Q: The target is a Cyanovirin-N domain-containing protein from Valsaceae: MTFLNSEMKVIYILGLLTSLLVGQAATTSDFSKTCDEIKVGDEGSSVQAKCTTKTPMGSPWVCTKLDLNKCLGSESGRLVAKDGGDFTKMCDTCGESGPLVLGCQCWTGAYFPDGSLIYNYTEFKLDDVVGNEDGYLKCFDNVAPKATGCD

The starting antibody Fv, numbered sequentially along each chain (H: heavy, L: light; target residues unprefixed), is: VH: EVQLVESGGGLVKPGGSLRLSCAASGFTFLPDKMNWVRQAPGKGLEWVGRILSVDGIYPTDYAAPVKGRFTISRDDSKNTLYLQMNSLKSEDTAVYYCTTKDGPSDTYTFEAYWGQGTLVTVSS VL: QSVLTQPPSVSGAPGQRVTISCTGSSSFIGGRFYIYWYQQLPGTAPKLIIYGNSKRPSGVPDRFSASKSGPSASLAITGLQAEDEADYYCQSDLYGLRSGEVFGTGTKVTVL

A model of the two together, with the target as the first chain:
Amino acid sequence: MTFLNSEMKVIYILGLLTSLLVGQAATTSDFSKTCDEIKVGDEGSSVQAKCTTKTPMGSPWVCTKLDLNKCLGSESGRLVAKDGGDFTKMCDTCGESGPLVLGCQCWTGAYFPDGSLIYNYTEFKLDDVVGNEDGYLKCFDNVAPKATGCD
Amino acid sequence: EVQLVESGGGLVKPGGSLRLSCAASGFTFLPDKMNWVRQAPGKGLEWVGRILSVDGIYPTDYAAPVKGRFTISRDDSKNTLYLQMNSLKSEDTAVYYCTTKDGPSDTYTFEAYWGQGTLVTVSS
Amino acid sequence: QSVLTQPPSVSGAPGQRVTISCTGSSSFIGGRFYIYWYQQLPGTAPKLIIYGNSKRPSGVPDRFSASKSGPSASLAITGLQAEDEADYYCQSDLYGLRSGEVFGTGTKVTVL
């Protein structure tokens, strides 16, 4: 599908700027380096993992589950890192499309000539926004609670 | 405690109009993605259309047989979904359901919610 | 219009396994879609029993299972019970050039 309206072309630049900012945030991402048993759940709206702690009093791991609506939004049919972005408002059929890559069909904000909505397939690498804070999954200032679904 | 209830069904002649309502209770806010699905007597399920709620914008999409005749709207202040049906035909005779796969906005569970349906009969 | 085709009926004795196929036409676009399954008991609204191709909502017994391979999906009911007698529908979302939800043609399960 190569047909796009001009409104969609204007907005795609924001993804590039987000990538540059993430490259400078060295300590709040890359949860996959310190978390195991990573599961993308609830039709792609959550991620659960067992994550290492820095102060291992008791268990050295915490089972934790993060609501990805606190971490991701959708802009012009593209998944982007966005604090409280509520991406599931615009995105459907979300799930893990590769190792720690979330894939979704997201509404572009545009319509076909017959009035139906134009969706775009988009992917987001979860390591670019999800980190581990002392055993708890985190994105931005959102720290996930303990969960019970880890084995 | 979460419930969807359809109302407004009844008997109408071909070419007539009818407005269905779907009241949501147990939700703090009407779910962002709401669908209408219909089922003709003795037949299968057929998707009618969908409305989204995206930052004050309410995009809609419709199945081909109803496009141009049916309009979905919502009033989030009343937690109510609407289906305006115009130019009704006998093939529109069905039980109409409102449905969503979204839970209350403060829960994180995957469930589907359906009302019990309201019957629309289009007959001379 | 896209269609998901199911057998009109299947039957089995109590305790047996039945399977229901759900096959999409080659006109599906995008190829990335999930299959949902609904159970509809007589006189009631449909109930979701499978989402995301193979996952069960809370409260759905594990004797219900499902899988998807390419344009085809299958629901299996093992340990068939009298209360499983119902109509079953698969459903998918379409993507790409055409959005919308598509229900399968429906399958009546009869418990002998």

A: All structures and binding changes here are computational predictions, not measurements.

Q: L:Glu101, in CDR-L3, has no steady target contact. Is the swap L:E101W beneficial, detrimental or neutral?

A: Beneficial, as predicted, so it becomes the running best. The tryptophan makes no steady contact either, and contacts with Tyr121 and Phe112 disappear elsewhere, leaving the gain unexplained.

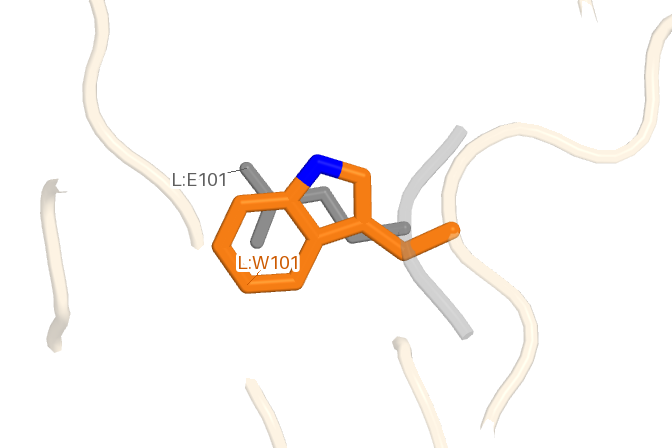
L:E101W, with the old side chain gray and the new orange; target residues, otherwise blue, are too distant to appear. Throughout, dashed lines are the polar contacts of just the one model drawn; the text follows the consensus of the predictions, so the two can differ.

Q: H:Asp32 forms a salt bridge with Lys89, H:Leu52 grazes Leu117 and Tyr119, and H:Pro59 rests against Trp107 and Leu117. True or false: H:D32E, H:L52A and H:P59E together weaken predicted binding.

A: True, greatly. No reliable pose emerges. Losing nonpolar surface near Leu117 may hurt, but the swaps' effects cannot be separated here.

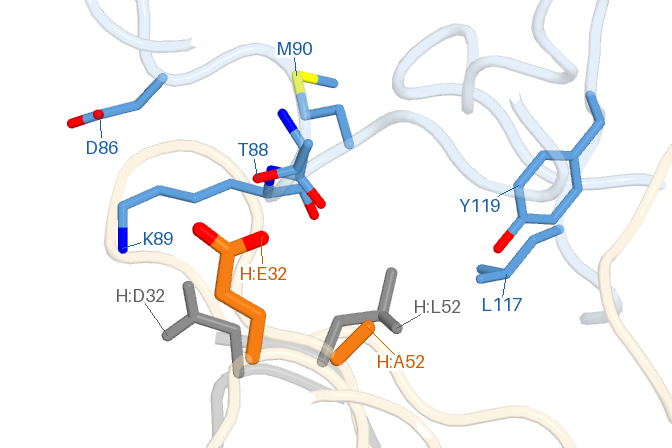
H:D32E and H:L52A on the earlier pose, near Lys89, Met90, Leu117 and Tyr119.

Q: H:Val54 touches Met90, L:Tyr36 hydrogen-bonds to Glu43, and L:Tyr95 lies against Gln105 and Tyr119. What is the net effect of H:V54E, L:Y36I and L:Y95N?

A: A large predicted loss. H:Glu54 still touches Met90, but L:Ile36 loses Glu43 and L:Asn95 only brushes Gln105. Removing two aromatic rings may outweigh the polar contacts gained elsewhere.

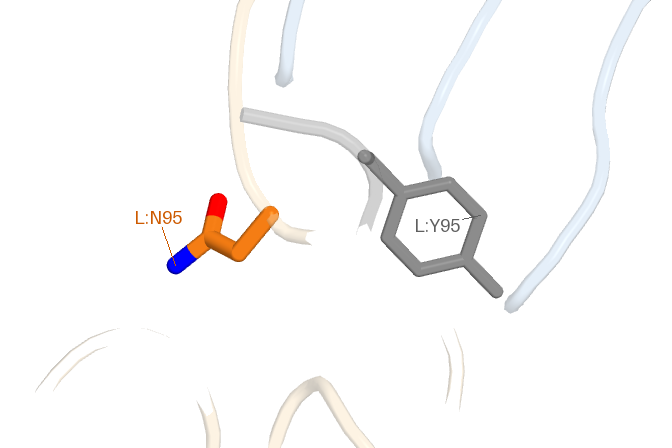
L:Y95N, with the old binder overlaid on the new pose.

Q: L:Leu97, in CDR-L3, has no stable contact in the running best. Does L:L97I improve binding?

A: Yes, modelled binding improves, and the swap is kept. Isoleucine just reaches Phe112, while nearby L:Ser99 gains a hydrogen bond to Leu117's backbone and contact with Tyr119. The beta-branched side chain may settle the loop.

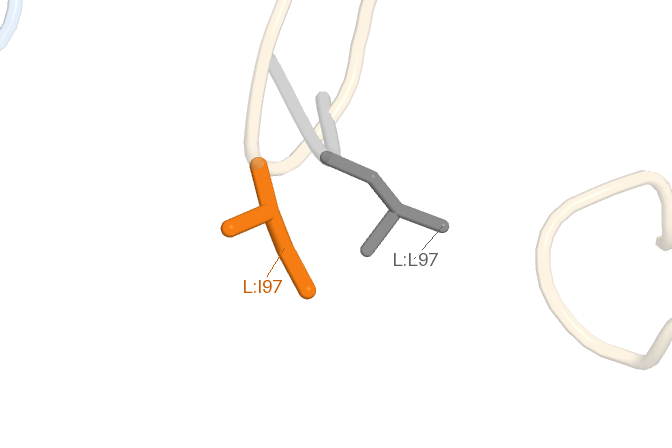
L:L97I, with no target residue close enough to draw.

Q: H:Gly103, in CDR-H3, makes no lasting contact. Would H:G103Y make binding worse or better?

A: Worse, by prediction. The tyrosine reaches Asp42, so the contacts alone do not explain the decline.

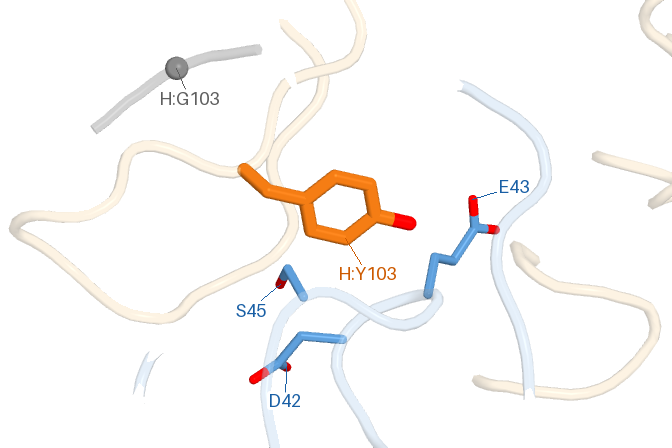
H:G103Y near Asp42, Glu43 and Ser45, with the old binder overlaid on the new pose.

Q: L:Tyr95, in CDR-L3, hydrogen-bonds to Thr93 and lies against it, Gln105 and Tyr119. Is L:Y95F beneficial, detrimental or neutral?

A: Neutral in the model, so tyrosine stays. Phenylalanine loses the hydrogen bond but keeps the packing and adds Asp92, suggesting that the ring matters more than the hydroxyl.

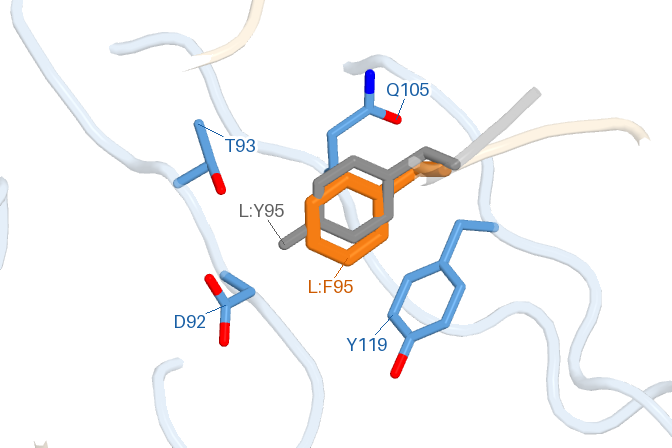
L:Y95F among Asp92, Thr93, Gln105 and Tyr119.

Q: In CDR-H3, H:Gly103 and H:Pro104 lack steady contacts, while H:Tyr108 leans on Lys65. True or false: a design with H:G103Y, H:P104Y and H:Y108L binds less well.

A: False; it is predicted to bind about as well, and is not kept. H:Tyr103 meets Asp42, Ser45 and Asp67, while H:Tyr104 finds no partner. H:Leu108 touches Asp67, and its backbone hydrogen-bonds to Lys65. Lost L:Ser99 contacts may offset these gains.

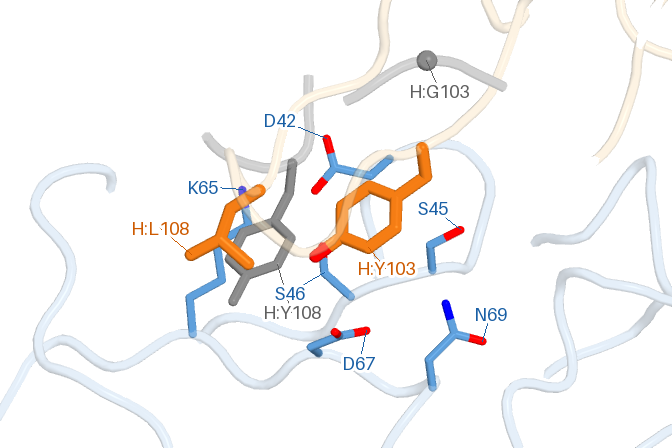
H:Y108L and H:G103Y near Asp42, Ser45, Lys65 and Asp67.

Q: H:Arg50, in CDR-H2, only skims Leu117 and Tyr119. What is the net effect of H:R50L?

A: A large computed loss, with no dependable pose. Such light contacts hardly explain it. However, this arginine pairs with Asp92 in the starting design and several variants, so its charge may matter.

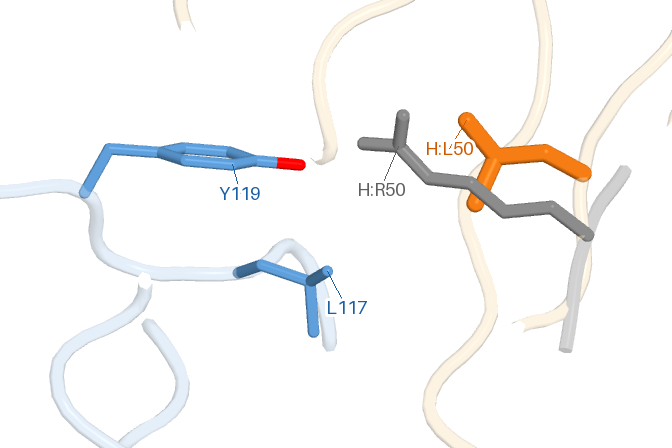
H:R50L beside Leu117 and Tyr119.

Q: H:Tyr108 touches Lys65, and framework L:Tyr51 grazes Glu43. L:Tyr34 contacts Glu43, Thr93 and Cys94, hydrogen-bonding to the cysteine's backbone. Do H:Y108F, L:Y34F and L:Y51L improve on the running best?

A: No, predicted binding is on a par, and none is kept. H:Phe108 contacts Lys65 and Asp67, L:Phe34 lies along Thr93 through Ser97, and L:Leu51 meets Asp42. New packing may compensate for lost hydrogen bonds.

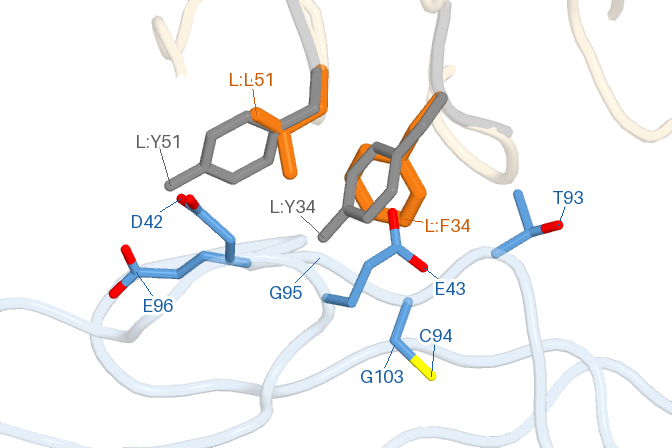
L:Y34F and L:Y51L near Asp42, Glu43, Thr93 and Cys94, with the old binder overlaid on the new pose.

Q: L:Tyr34 spans Glu43, Thr93 and Cys94, L:Tyr36 hydrogen-bonds to Glu43, and L:Ser99 engages Leu117's backbone and Tyr119. Would L:Y34G, L:Y36R and L:S99P be worse or better?

A: Worse in the prediction, and the pose shifts. L:Arg36 forms a salt bridge with Glu43, but L:Gly34 loses its contacts and L:Pro99 keeps only Tyr119. The charge pair apparently cannot replace the lost packing and hydrogen bonds.

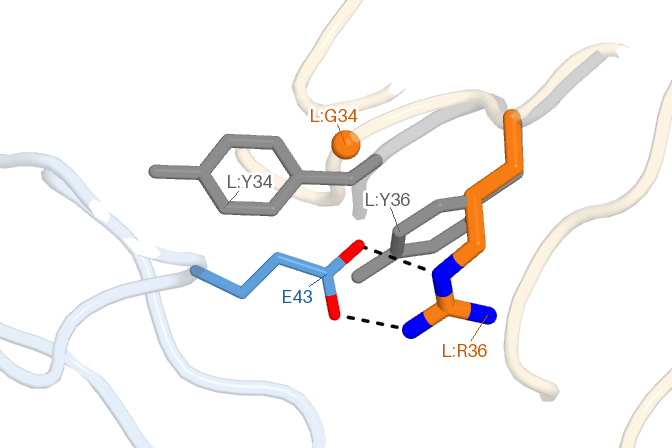
L:Y34G and L:Y36R near Glu43, with the old binder overlaid on the new pose.

Q: H:Asp32, in CDR-H1, pairs with Lys89. Is H:D32E alone beneficial, detrimental or neutral?

A: Detrimental, as computed. Glutamate keeps the salt bridge and rests against Lys89, so the contacts offer no clear cause. Its extra length may suit the loop less well.

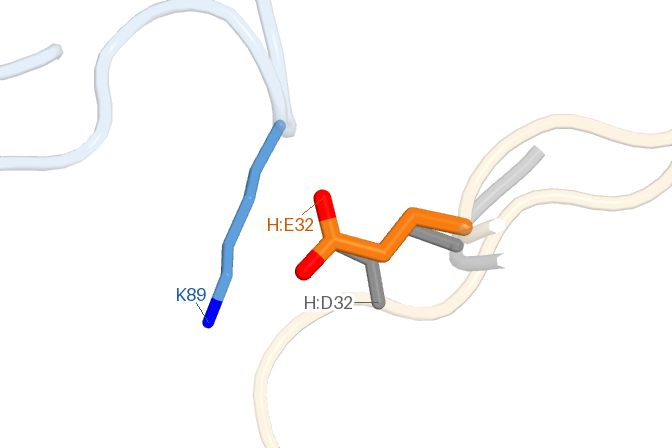
H:D32E beside Lys89.

Q: L:Tyr36, in CDR-L1, both presses against Glu43 and hydrogen-bonds to it. True or false: with L:Y36A, the design no longer binds as well as the running best.

A: True, it is expected to bind less well. Alanine loses both interactions, probably because it lacks the reach and the hydroxyl.

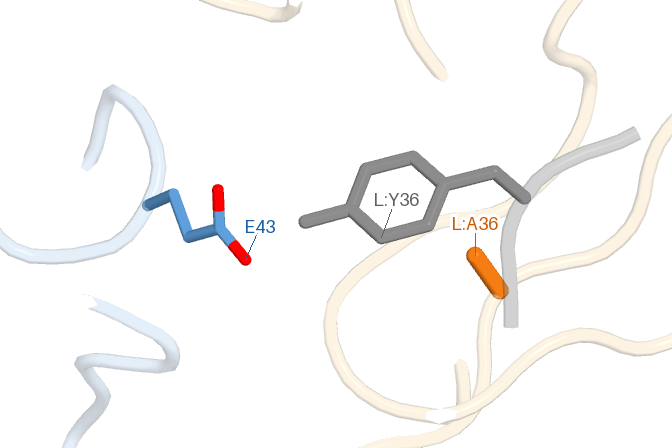
L:Y36A beside Glu43.

Q: H:Gly103 has no steady partner, H:Tyr108 touches Lys65, and L:Phe33 brushes Thr93. What is the net effect of H:G103Y, H:Y108L and L:F33V?

A: A net predicted gain, and all three join the running best. H:Tyr103 meets Ser45, H:Leu108 contacts Lys65 and Asp67, and L:Val33 still brushes Thr93. Nearby, L:Gly30 and L:Arg32 gain hydrogen bonds to Gln105 and Thr93, respectively. Valine may let CDR-L1 settle closer, though no design isolates it.

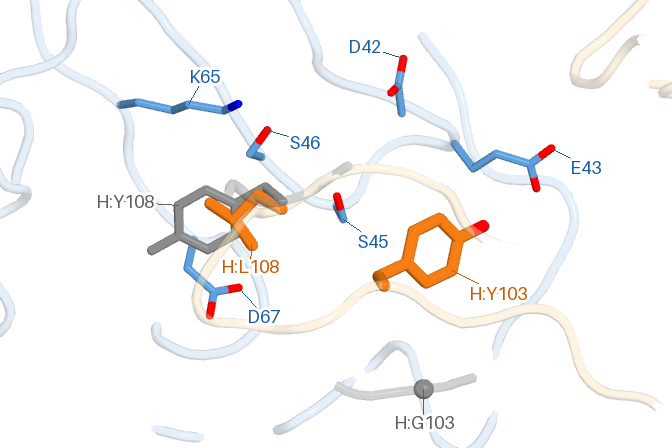
H:Y108L and H:G103Y near Glu43, Ser45, Lys65 and Asp67.

Q: L:Arg98, in CDR-L3, lightly touches Phe112, Asp114 and Ser116. Does L:R98S improve binding?

A: No, modelled binding is about level, so arginine stays. Serine grazes the same residues, suggesting that this side chain contributes little.

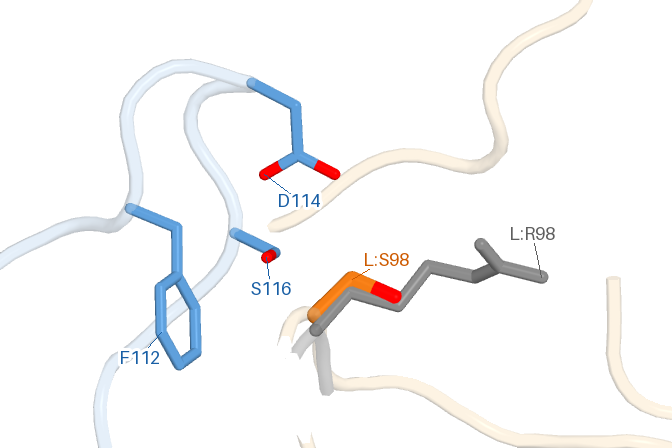
L:R98S near Phe112, Asp114 and Ser116.

Q: H:Arg50 skims Leu117 and Tyr119, and L:Tyr95 contacts Thr93, Gln105 and Tyr119. L:Ser99 hydrogen-bonds with Ser116 and Leu117 and touches Tyr119. Would H:R50Y, L:Y95F and L:S99R be worse or better?

A: Far worse by prediction, with no trustworthy pose. L:Y95F alone is neutral in an earlier design, which points toward losing H:Arg50, crowding at L:Arg99, or both.

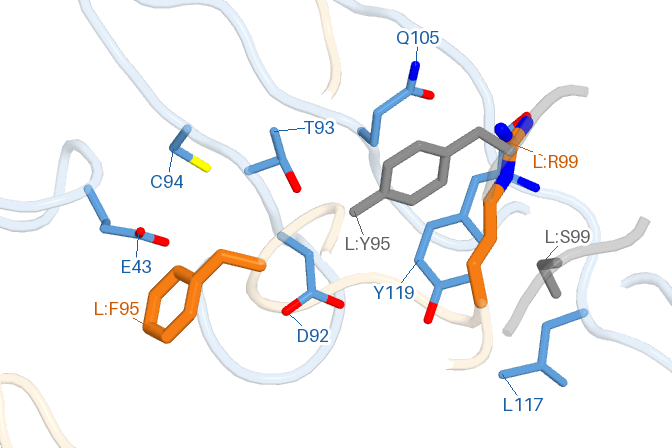
L:Y95F and L:S99R on the earlier pose, near Thr93, Gln105, Leu117 and Tyr119.

Q: L:Tyr36 still holds Glu43 through packing and a hydrogen bond. Is L:Y36V beneficial, detrimental or neutral?

A: Strongly detrimental in the model. Valine makes no steady contact, and some heavy-chain packing against Lys89, Asp114 and Leu117 disappears too. A short, nonpolar side chain seems a poor partner for Glu43.

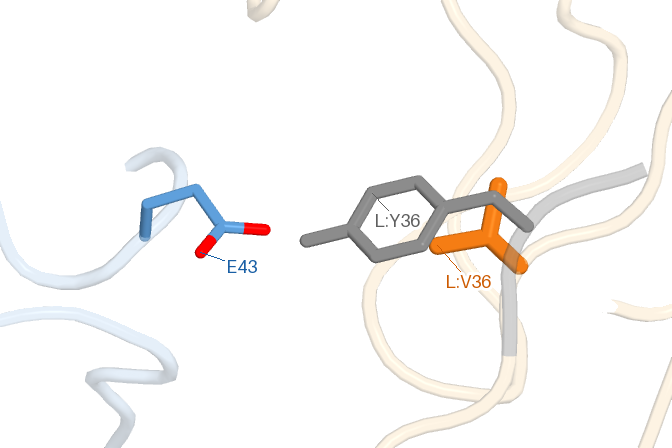
L:Y36V beside Glu43.

Q: Which design is best overall?

A: The one carrying H:G103Y, H:Y108L, L:F33V, L:L97I and L:E101W. It is predicted to bind far better than the start, with a confidently modelled interface: VH: EVQLVESGGGLVKPGGSLRLSCAASGFTFLPDKMNWVRQAPGKGLEWVGRILSVDGIYPTDYAAPVKGRFTISRDDSKNTLYLQMNSLKSEDTAVYYCTTKDYPSDTLTFEAYWGQGTLVTVSS VL: QSVLTQPPSVSGAPGQRVTISCTGSSSFIGGRVYIYWYQQLPGTAPKLIIYGNSKRPSGVPDRFSASKSGPSASLAITGLQAEDEADYYCQSDLYGIRSGWVFGTGTKVTVL

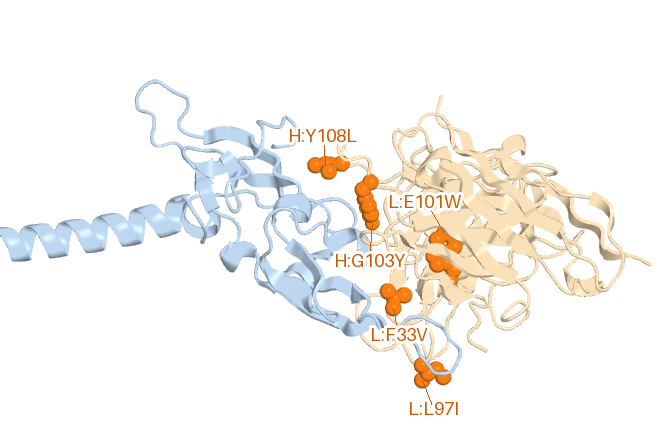
The final complex, with the target pale blue, the binder pale orange and the changed side chains as orange spheres.

Q: What does this target want from a binder?

A: The predictions favor keeping L:Tyr36 against Glu43 and H:Arg50 near Asp92 and Tyr119, since every design replacing either fares worse. They also prefer the shorter acid, H:Asp32, opposite Lys89. H:Lys33, H:Lys67 and L:Lys55 pair with Asp92, Asp114 and Asp42, respectively, though no swap tests them.

Around Thr93, the predictions favor aromatic rings at L:Tyr34 and L:Tyr95, where phenylalanine appears tolerated. Small, polar L:Ser99 seems suited to Leu117's backbone. L:Trp101 and L:Ile97 each help despite little direct contact, while H:Tyr103, H:Leu108 and L:Val33 are favored as a set.

The predictions argue against adding H:Tyr103 alone, lengthening H:Asp32, removing H:Arg50, or trading the rings facing Glu43 and Thr93 at L:Tyr34, L:Tyr36 and L:Tyr95 for small side chains, with the clearest evidence at L:Tyr36.